Mutating a nanobody against a Clostridium CXXX repeat peptide modification system protein

The surface covered by the nanobody combined a helical face, rich in aromatic side chains, with the exposed edge of a neighbouring strand. It belonged to a CXXX repeat peptide modification system protein from Clostridium, of which the sequence used may be one domain. Nothing was measured in a lab: structures and outcomes alike were a model's predictions.

Target sequence: MIKLGNINEDEKREILIIYERIMGLNELSLTLDTFKITDYEKKGFQNKIDIEKEKANSKYNIWWSEKIDKYKWESCKNSNWTIDFITNEVFLIEKQ

Starting nanobody (VHH): QVQLQESGGGLVQAGGSLRLSCAASGNTFSESLPGWYRQAPGKEREFVASISSIGSTYYADSVKGRFTISRDNAKNTVYLQMNSLKPEDTAVYYCAVFINNVGHGISYNGYWGQGTQVTVSS

A model of the two together, with the target as the first chain:
């Protein structure tokens, strides 16, 4: 695990909004079976959820791509970047 | 896991064209952000182009109007059409694929190919 640097508070706010959107959409998808609705209606709601997840995933990918390029964070053949949101530290974990 | 296989590099005269391809293995390509990066002798690796899962394209200023990125999700492949090549475009070109890993904190995965040489002669 290699510390690469930090993000600032604006960057933290940006990615948290995107992350929370993705997690909320995942939670909604998991709870569809608890609703009293037809299988047809469930499929419709799941399709809308999938569309919104694709949009949010695209924003997430772009945020990371922009920060990796902005800060010149180190990459390896198989890279895993992660953020500690308590400290705003960014780490690289090399996958074997 | 994602494995990348690049092709299409070579030697070309200035003003010519090349098309790079990068085939990805794995089951999450359609959700990924594939892209191209390059590294010229004595320089740091630089961003060239990327294409989002929803089809939005991004280019470095130095290649806008000359290079076109595209993706074919059915073939798990990303392409870089390089036109009006200049000697300054000479570099090793790397395919990279980035995939989010939401669920274990906020993290991101990146996978890189071995690179393919592009040489543009004057």
């Amino acid at each position: 695990m290699i510390k690469l640097g930090n993000i600032n508070e604006d960057e933290k706010r940006e990615i948290l909004i995107i992350y929370e959107r993705i997690m909320g959409l995942n939670e909604l998808s998991l709870t569809l079976d608890t609703f009293k609705i037809t299988d047809y209606e469930k499929k419709g709601f799941q399709n809308k959820i999938d569309i919104e997840k694709e949009k949010a995933n695209s924003k997430y990918n772009i945020w990371w791509s922009e920060k990796i390029d902005k800060y010149k964070w180190e990459s390896c053949k198989n890279s895993n970047w992660t953020i500690d949101f308590i400290t705003n530290e960014v780490f690289l974990i090399e996958k074997q | 896991q994602v494995q990348l296989q690049e092709s299409g590099g070579g030697l070309v005269q200035a003003g010519g064209s090349l098309r790079l391809s990068c085939a990805a293995s794995g089951n999450t390509f359609s959700e990924s952000l594939p892209g191209w990066y390059r590294q010229a002798p004595g320089k740091e690796r630089e961003f060239v182009a990327s294409i989002s899962s929803i089809g939005s394209t991004y280019y470095a200023d130095s290649v806008k109007g000359r290079f076109t990125i595209s993706r074919d999700n059915a073939k798990n492949t990303v392409y870089l059409q390089m036109n009006s090549l200049k000697p300054e475009d000479t570099a090793v070109y790397y395919c990279a694929v980035f995939i989010n890993n939401v669920g274990h904190g906020i993290s991101y995965n990146g996978y890189w190919g071995q690179g393919t040489q592009v040489t543009v002669s004057s």

Residues were numbered sequentially along each chain, without an antibody numbering scheme. In the starting design, the first baseline, binder residues 106 to 112 ran from CDR3 into the framework and paired backbone to backbone with target Ile83, Trp81, Ser79 and Lys77. CDR1 and CDR2 rested on the helix bearing target Glu54, Asn61 and Ile62. All mutations were in the binder.

The first candidate carried p.Ile106Phe in CDR3, where isoleucine sat among target Ile15, Tyr19, Tyr60, Trp64, Ile83 and Phe85. It ranked about level with the baseline and was not kept. The ring met target Leu16, Tyr19 and Phe85, but the backbone hydrogen bonds to target Thr82 and Ile83 were lost, perhaps cancelling any benefit.

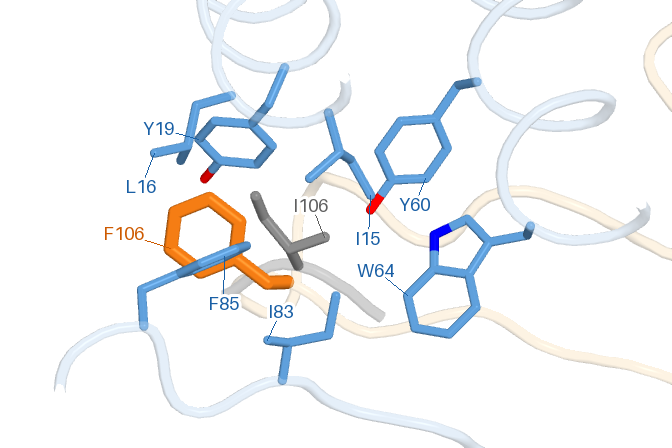
p.Ile106Phe, with the old side chain gray, the new one orange, and target residues including Leu16, Tyr19 and Phe85 blue. Throughout, dashed lines are the polar contacts of just the one model drawn; the discussion ignores those that don't recur across predictions.

Next, p.Ile106Phe was paired with p.Gly110Leu, at a CDR3 glycine whose backbone bonded to that of target Ser79. This candidate ranked worse and could not be placed reliably on the target. Since the phenylalanine alone had been neutral, leucine was the likely cause, possibly by straining the paired backbone.

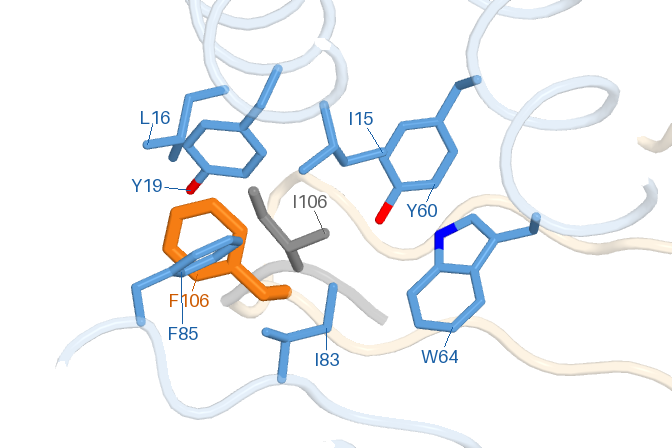
p.Ile106Phe among target Tyr19, Tyr60, Trp64 and Phe85.

Another candidate joined p.Ile106Phe to p.Tyr108Val. That CDR3 tyrosine lay against target Tyr60, Asn61, Trp64, Ile68 and Trp81. Predicted affinity increased greatly, and both mutations entered the baseline. Val108 kept contact with the two tryptophans, while Phe106 now sat in its hydrophobic pocket with both backbone bonds intact. Valine made the difference in this background, perhaps because a small, strand-favoring residue let CDR3 settle against the target's strand.

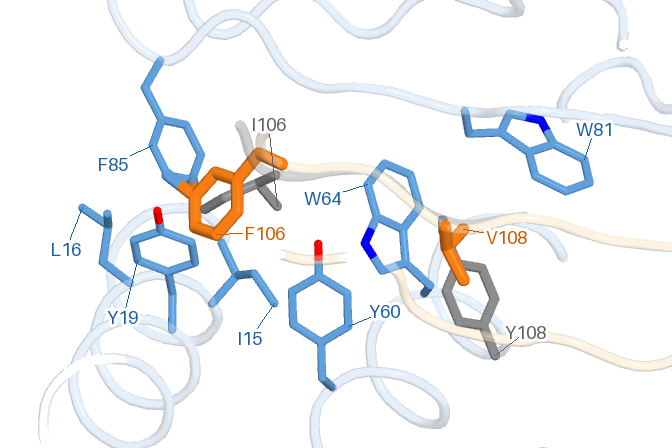
p.Ile106Phe and p.Tyr108Val with target Tyr19, Trp64, Trp81 and Phe85.

In CDR1, p.Leu33Tyr replaced a leucine resting on target Asn61 and Ile62, and in CDR2, p.Ser52Arg replaced a serine grazing target Ser58. The pair ranked far worse. No dependable arrangement emerged; two larger residues may have crowded the helix.

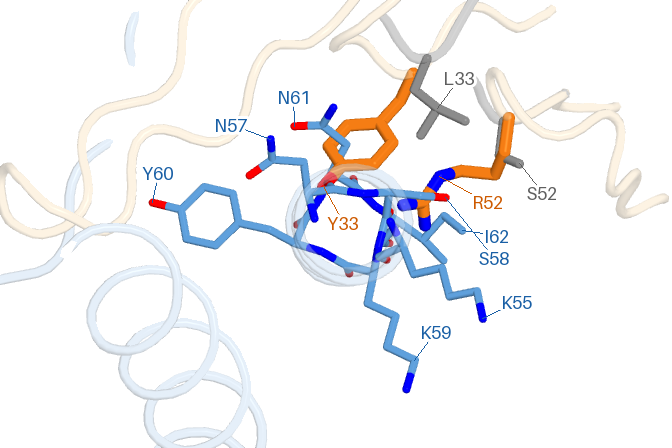
p.Leu33Tyr and p.Ser52Arg overlaid on the baseline pose, near target Ser58, Asn61 and Ile62.

The single mutation p.Glu31Arg reversed the charge of a CDR1 residue that only brushed target Asn61. Predicted affinity was essentially unchanged, and the baseline stood. Arginine made the same glancing contact, suggesting that charge here mattered little.

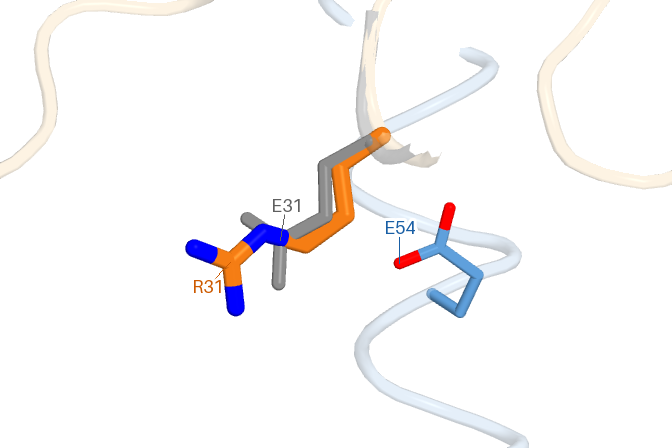
p.Glu31Arg near target Glu54.

Two CDR3 neighbours changed through p.Asn109Ser and p.Gly110Glu. The asparagine had hydrogen-bonded to target Asn80, and the glycine to target Ser79. The candidate was far inferior by the score, with an uncertain binding mode. Disturbed pairing along the strand was plausible, though neither mutation was isolated.

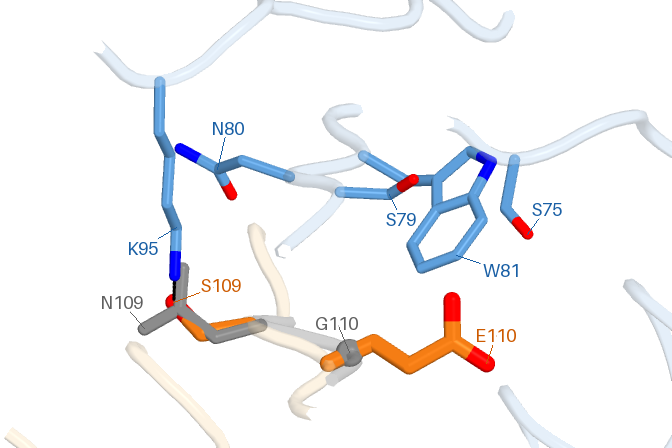
p.Asn109Ser and p.Gly110Glu beside target Ser79, Asn80 and Trp81.

Then p.Gly110Phe was tried with p.Asn100Leu, at a CDR3 residue that touched target Tyr60 and bonded through its backbone to target Asn61. A much weaker binder was expected. The model gave no trustworthy contacts to show whether bulk at 110 or lost polarity at 100 was responsible.

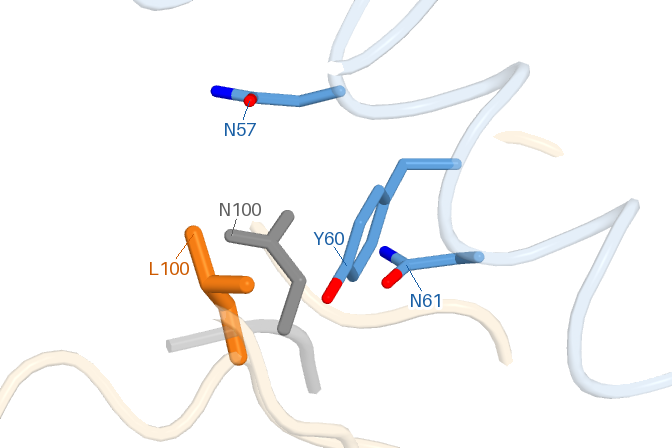
p.Asn100Leu overlaid on the baseline pose, with target Asn57, Tyr60 and Asn61.

The mutation p.Gly110Ser came with p.Ser107Lys, at a CDR3 serine that lay on target Thr82 and made a backbone bond to target Tyr60. Predicted affinity decreased sharply, and the placement was unreliable. Even a small side chain at 110 may have been unwelcome, but the long lysine could equally have been the cause.

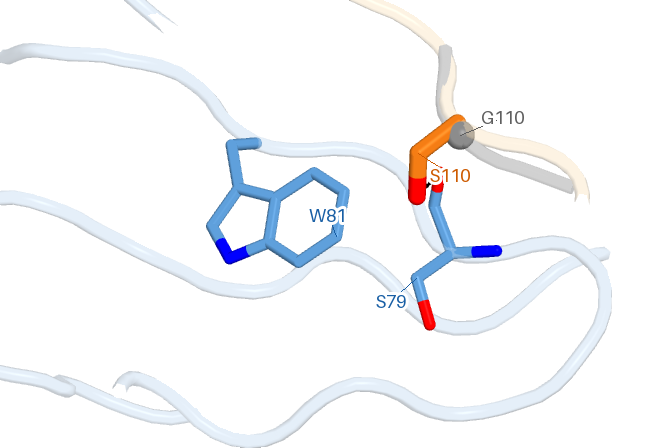
p.Gly110Ser beside target Ser79 and Trp81.

The next candidate repeated p.Glu31Arg and added p.Phe98Leu in CDR3, where phenylalanine contacted target Ser65, Ile68 and Trp81. It ranked better, and both mutations were carried forward. Leu98 lay against target Trp64 and Ser65, while Arg31 merely skimmed target Asn57 and Asn61. Arginine alone had been neutral, so the gain probably came from leucine, which may have fitted beside the helix more easily than a rigid ring.

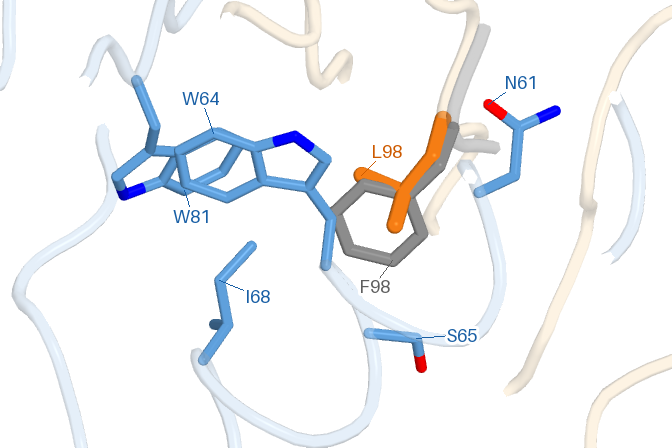
p.Phe98Leu among target Trp64, Ser65, Ile68 and Trp81.

With p.Phe106Leu and p.Gly110Leu, leucines replaced the ring touching target Leu16, Tyr19, Ile83 and Phe85 and the glycine paired with target Ser79. The result was inferior by the score. Leu106 reached the same four residues, and Leu110 kept the backbone bond while adding contact with target Trp81. These contacts did not explain the decline, though binder Leu98 lost touch with target Trp64.

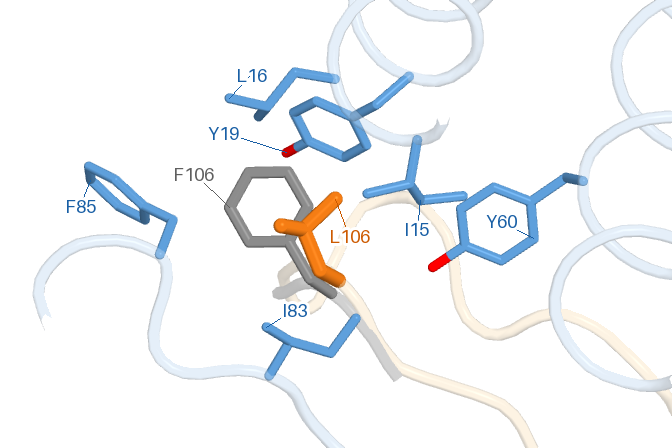
p.Phe106Leu with target Leu16, Tyr19, Ile83 and Phe85.

In CDR2, p.Ser53Leu altered a serine at the fringe of target Glu54 and Ser58, while p.Leu98Phe restored the ring beside target Trp64 and Ser65. This ranked far worse, without a credible model of the complex. Undoing the earlier gain probably contributed, and a greasy residue at 53 may have suited its polar neighbours poorly.

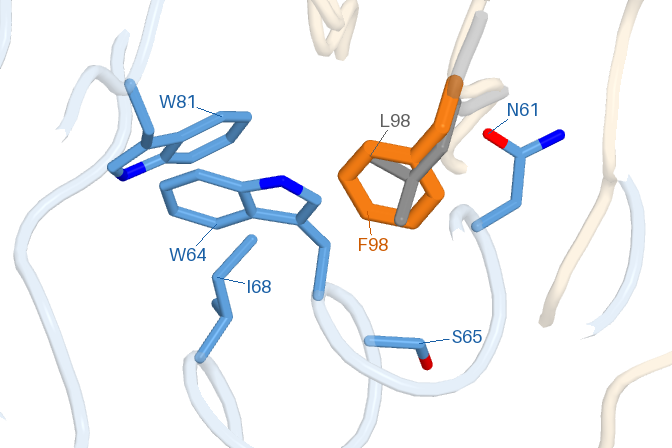
p.Leu98Phe overlaid on the baseline pose, near target Trp64, Ser65 and Trp81.

Two CDR3 residues grew through p.Gly105Phe and p.Val108Leu. The glycine had scarcely reached target Tyr19 and Tyr60, and the valine sat on target Trp64 and Trp81. Predicted affinity decreased greatly. Phe105 engaged both tyrosines and target Ile22, and Leu108 added target Tyr60, but binder Val102 lost target Tyr19 and Ile22, and binder Leu98 lost target Trp64. The added bulk seemed to displace existing packing.

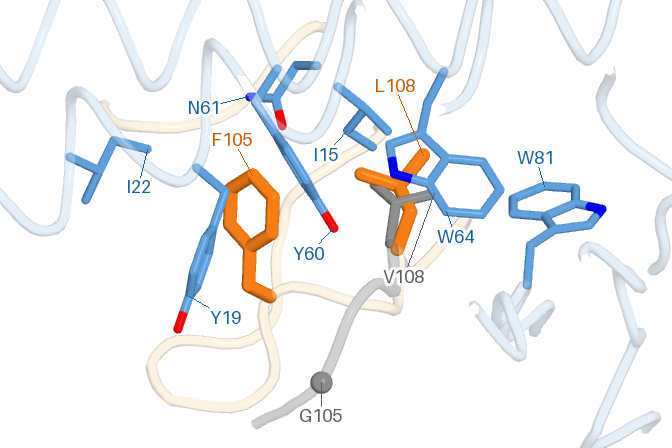
p.Gly105Phe and p.Val108Leu with target Tyr19, Ile22, Tyr60 and Trp64.

The mutation p.Ile54Val shortened a CDR2 residue lying on target Glu54 and Lys55, and p.Leu98Thr changed the leucine against target Trp64 and Ser65. The candidate was expected to be a far weaker binder. Its position was unresolved; threonine may have been too short and polar for the site, but the two effects could not be separated.

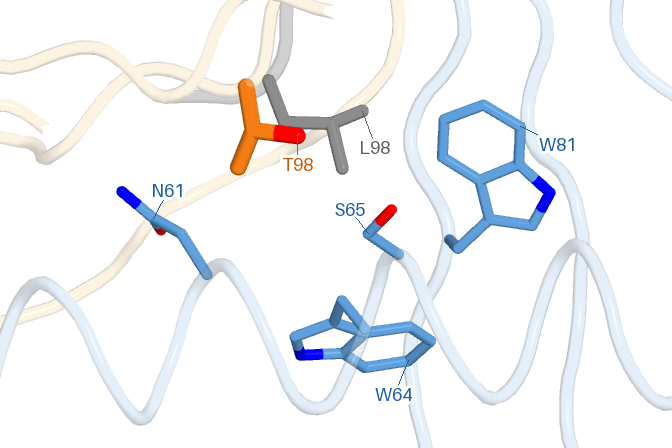
p.Leu98Thr overlaid on the baseline pose, beside target Trp64, Ser65 and Trp81.

Along the paired stretch, p.Ser107Arg and p.Val108Ile replaced the serine on target Thr82 and the valine on target Trp64 and Trp81. The combination ranked far worse and gave no reliable structure. It echoed the lysine candidate, hinting that long cationic residues fitted poorly at 107, although neither was tested alone.

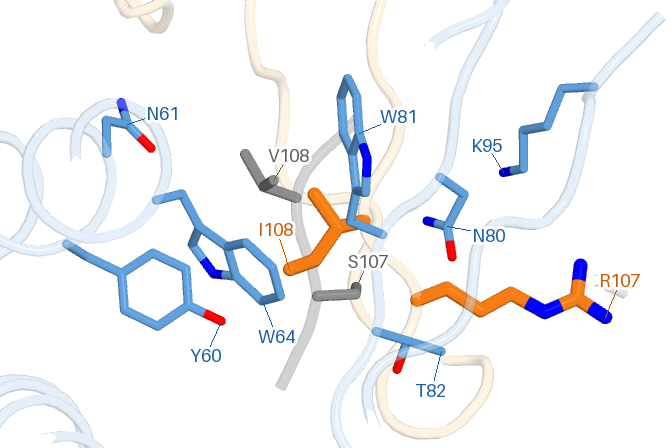
p.Ser107Arg and p.Val108Ile overlaid on the baseline pose, with target Trp64, Trp81 and Thr82.

Next came p.Arg31Tyr, at the light CDR1 contact with target Asn57 and Asn61, and p.Tyr58Gly, which removed a CDR2 ring from target Ile62. The ranking hardly moved, so the baseline was retained. Tyr31 leaned on target Glu54 and Asn57, while Gly58 made no lasting contact. Either a gain offset a loss, or neither position mattered much.

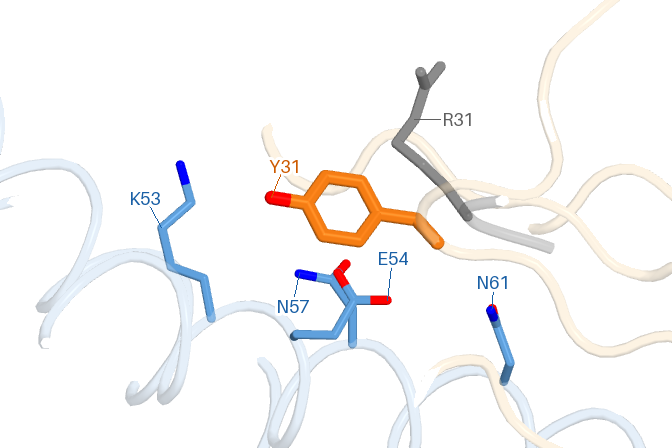
p.Arg31Tyr near target Glu54, Asn57 and Asn61.

In another candidate, p.Leu33His changed the CDR1 contact with target Asn61 and Ile62, and p.Phe106Trp enlarged the ring among target Leu16, Tyr19, Ile83 and Phe85. It was far inferior by the score, and its contacts could not be assigned. Tryptophan may have overfilled the pocket, or histidine may have packed less well than leucine.

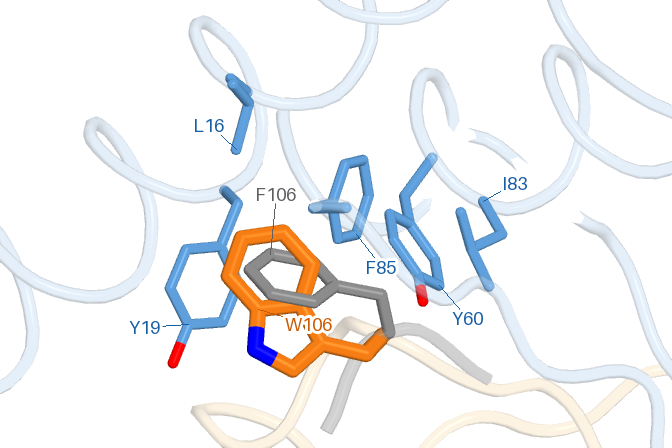
p.Phe106Trp among target Leu16, Tyr19, Ile83 and Phe85.

The mutations p.Leu33Tyr and p.Val108Ile were then combined, at the leucine on target Asn61 and Ile62 and the valine on target Trp64 and Trp81. Predicted affinity decreased. Both kept their partners, with Tyr33 adding target Ser65 and Ile108 adding target Asn61, but binder framework residue Phe47 lost its backbone bond to target Asp69. The extra volume may have shifted the nanobody on the helix.

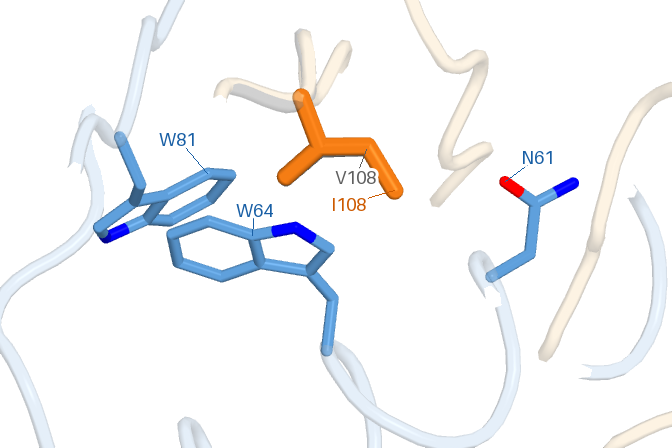
p.Val108Ile with target Asn61, Trp64 and Trp81.

On its own, p.Val102Ser replaced a CDR3 valine touching target Tyr19, Ile22 and Tyr60. The candidate was expected to be a stronger binder and became the baseline. Serine stayed against both tyrosines but left Ile22, and binder Asn100 lost a hydrogen bond to target Asn61. The contacts did not account for the gain; a small polar residue may simply have suited this part of the loop.

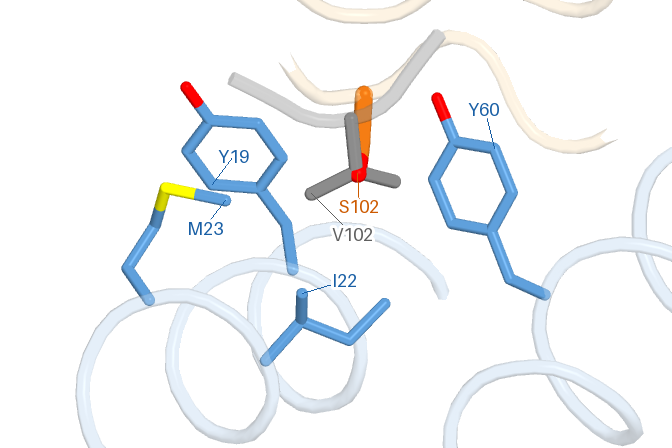
p.Val102Ser beside target Tyr19, Ile22 and Tyr60.

The pair p.Leu98Phe and p.Ser102Leu enlarged the leucine now contacting target Trp64, Ser65, Ile68 and Trp81 and the serine on target Tyr19 and Tyr60. It ranked worse. Phe98 lost Trp64, Leu102 exchanged both tyrosines for target Ile22, and a salt bridge from binder Arg31 to target Glu54 disappeared. This agreed with the apparent preference for smaller residues at both positions, without apportioning the loss.

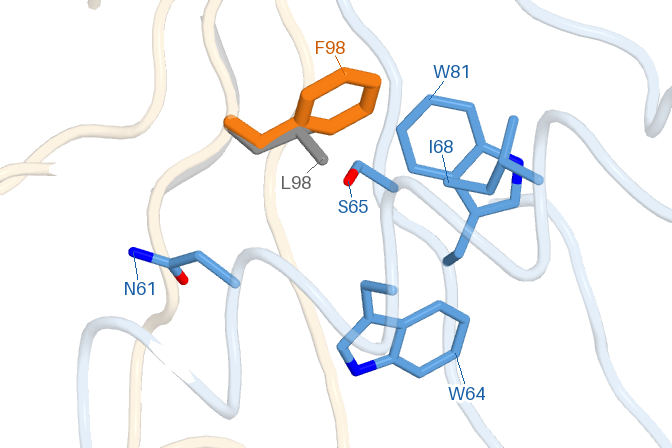
p.Leu98Phe among target Trp64, Ser65, Ile68 and Trp81.

The best design overall carried p.Glu31Arg, p.Phe98Leu, p.Val102Ser, p.Ile106Phe and p.Tyr108Val. It ranked far better than the start, and its interface was predicted with confidence.

Final nanobody: QVQLQESGGGLVQAGGSLRLSCAASGNTFSRSLPGWYRQAPGKEREFVASISSIGSTYYADSVKGRFTISRDNAKNTVYLQMNSLKPEDTAVYYCAVLINNSGHGFSVNGYWGQGTQVTVSS

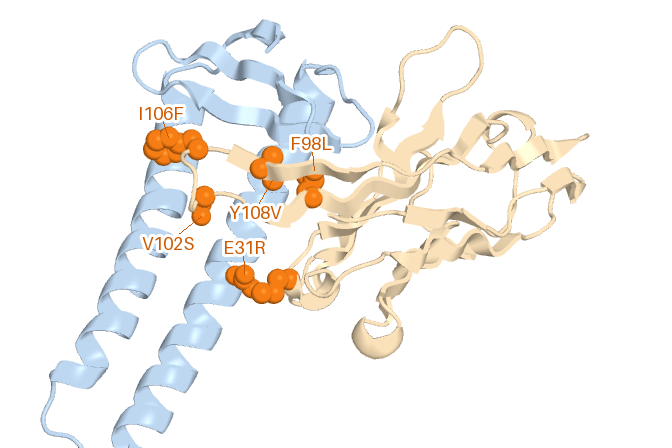
The whole final complex, with the target pale blue, the binder pale orange and side chains differing from the start as orange spheres.

The predictions favored a binder whose CDR3 and adjoining framework paired with the backbone of target Lys77, Ser79, Trp81 and Ile83, with closely fitted side chains alongside. That meant phenylalanine at 106, in the pocket of target Leu16, Tyr19, Ile83 and Phe85, together with compact valine at 108 on target Trp64 and Trp81. Leucine at 98 suited the same tryptophans, and small serine at 102 suited target Tyr19 and Tyr60. Around this core, binder Leu33 covered target Asn61 and Ile62, and binder Tyr37, Ser52, Ser53, Asn100 and Asn109 supplied hydrogen bonds, while position 31 tolerated quite different residues.

The predictions disfavored every candidate that replaced binder Gly110 or Leu33, put a long cationic residue at 107, enlarged Val108, or moved away from Leu98 or Phe106. Most of that evidence came from paired mutations, so individual blame remained uncertain. Added bulk often failed even when it made new contacts, and each improvement included a side chain becoming smaller.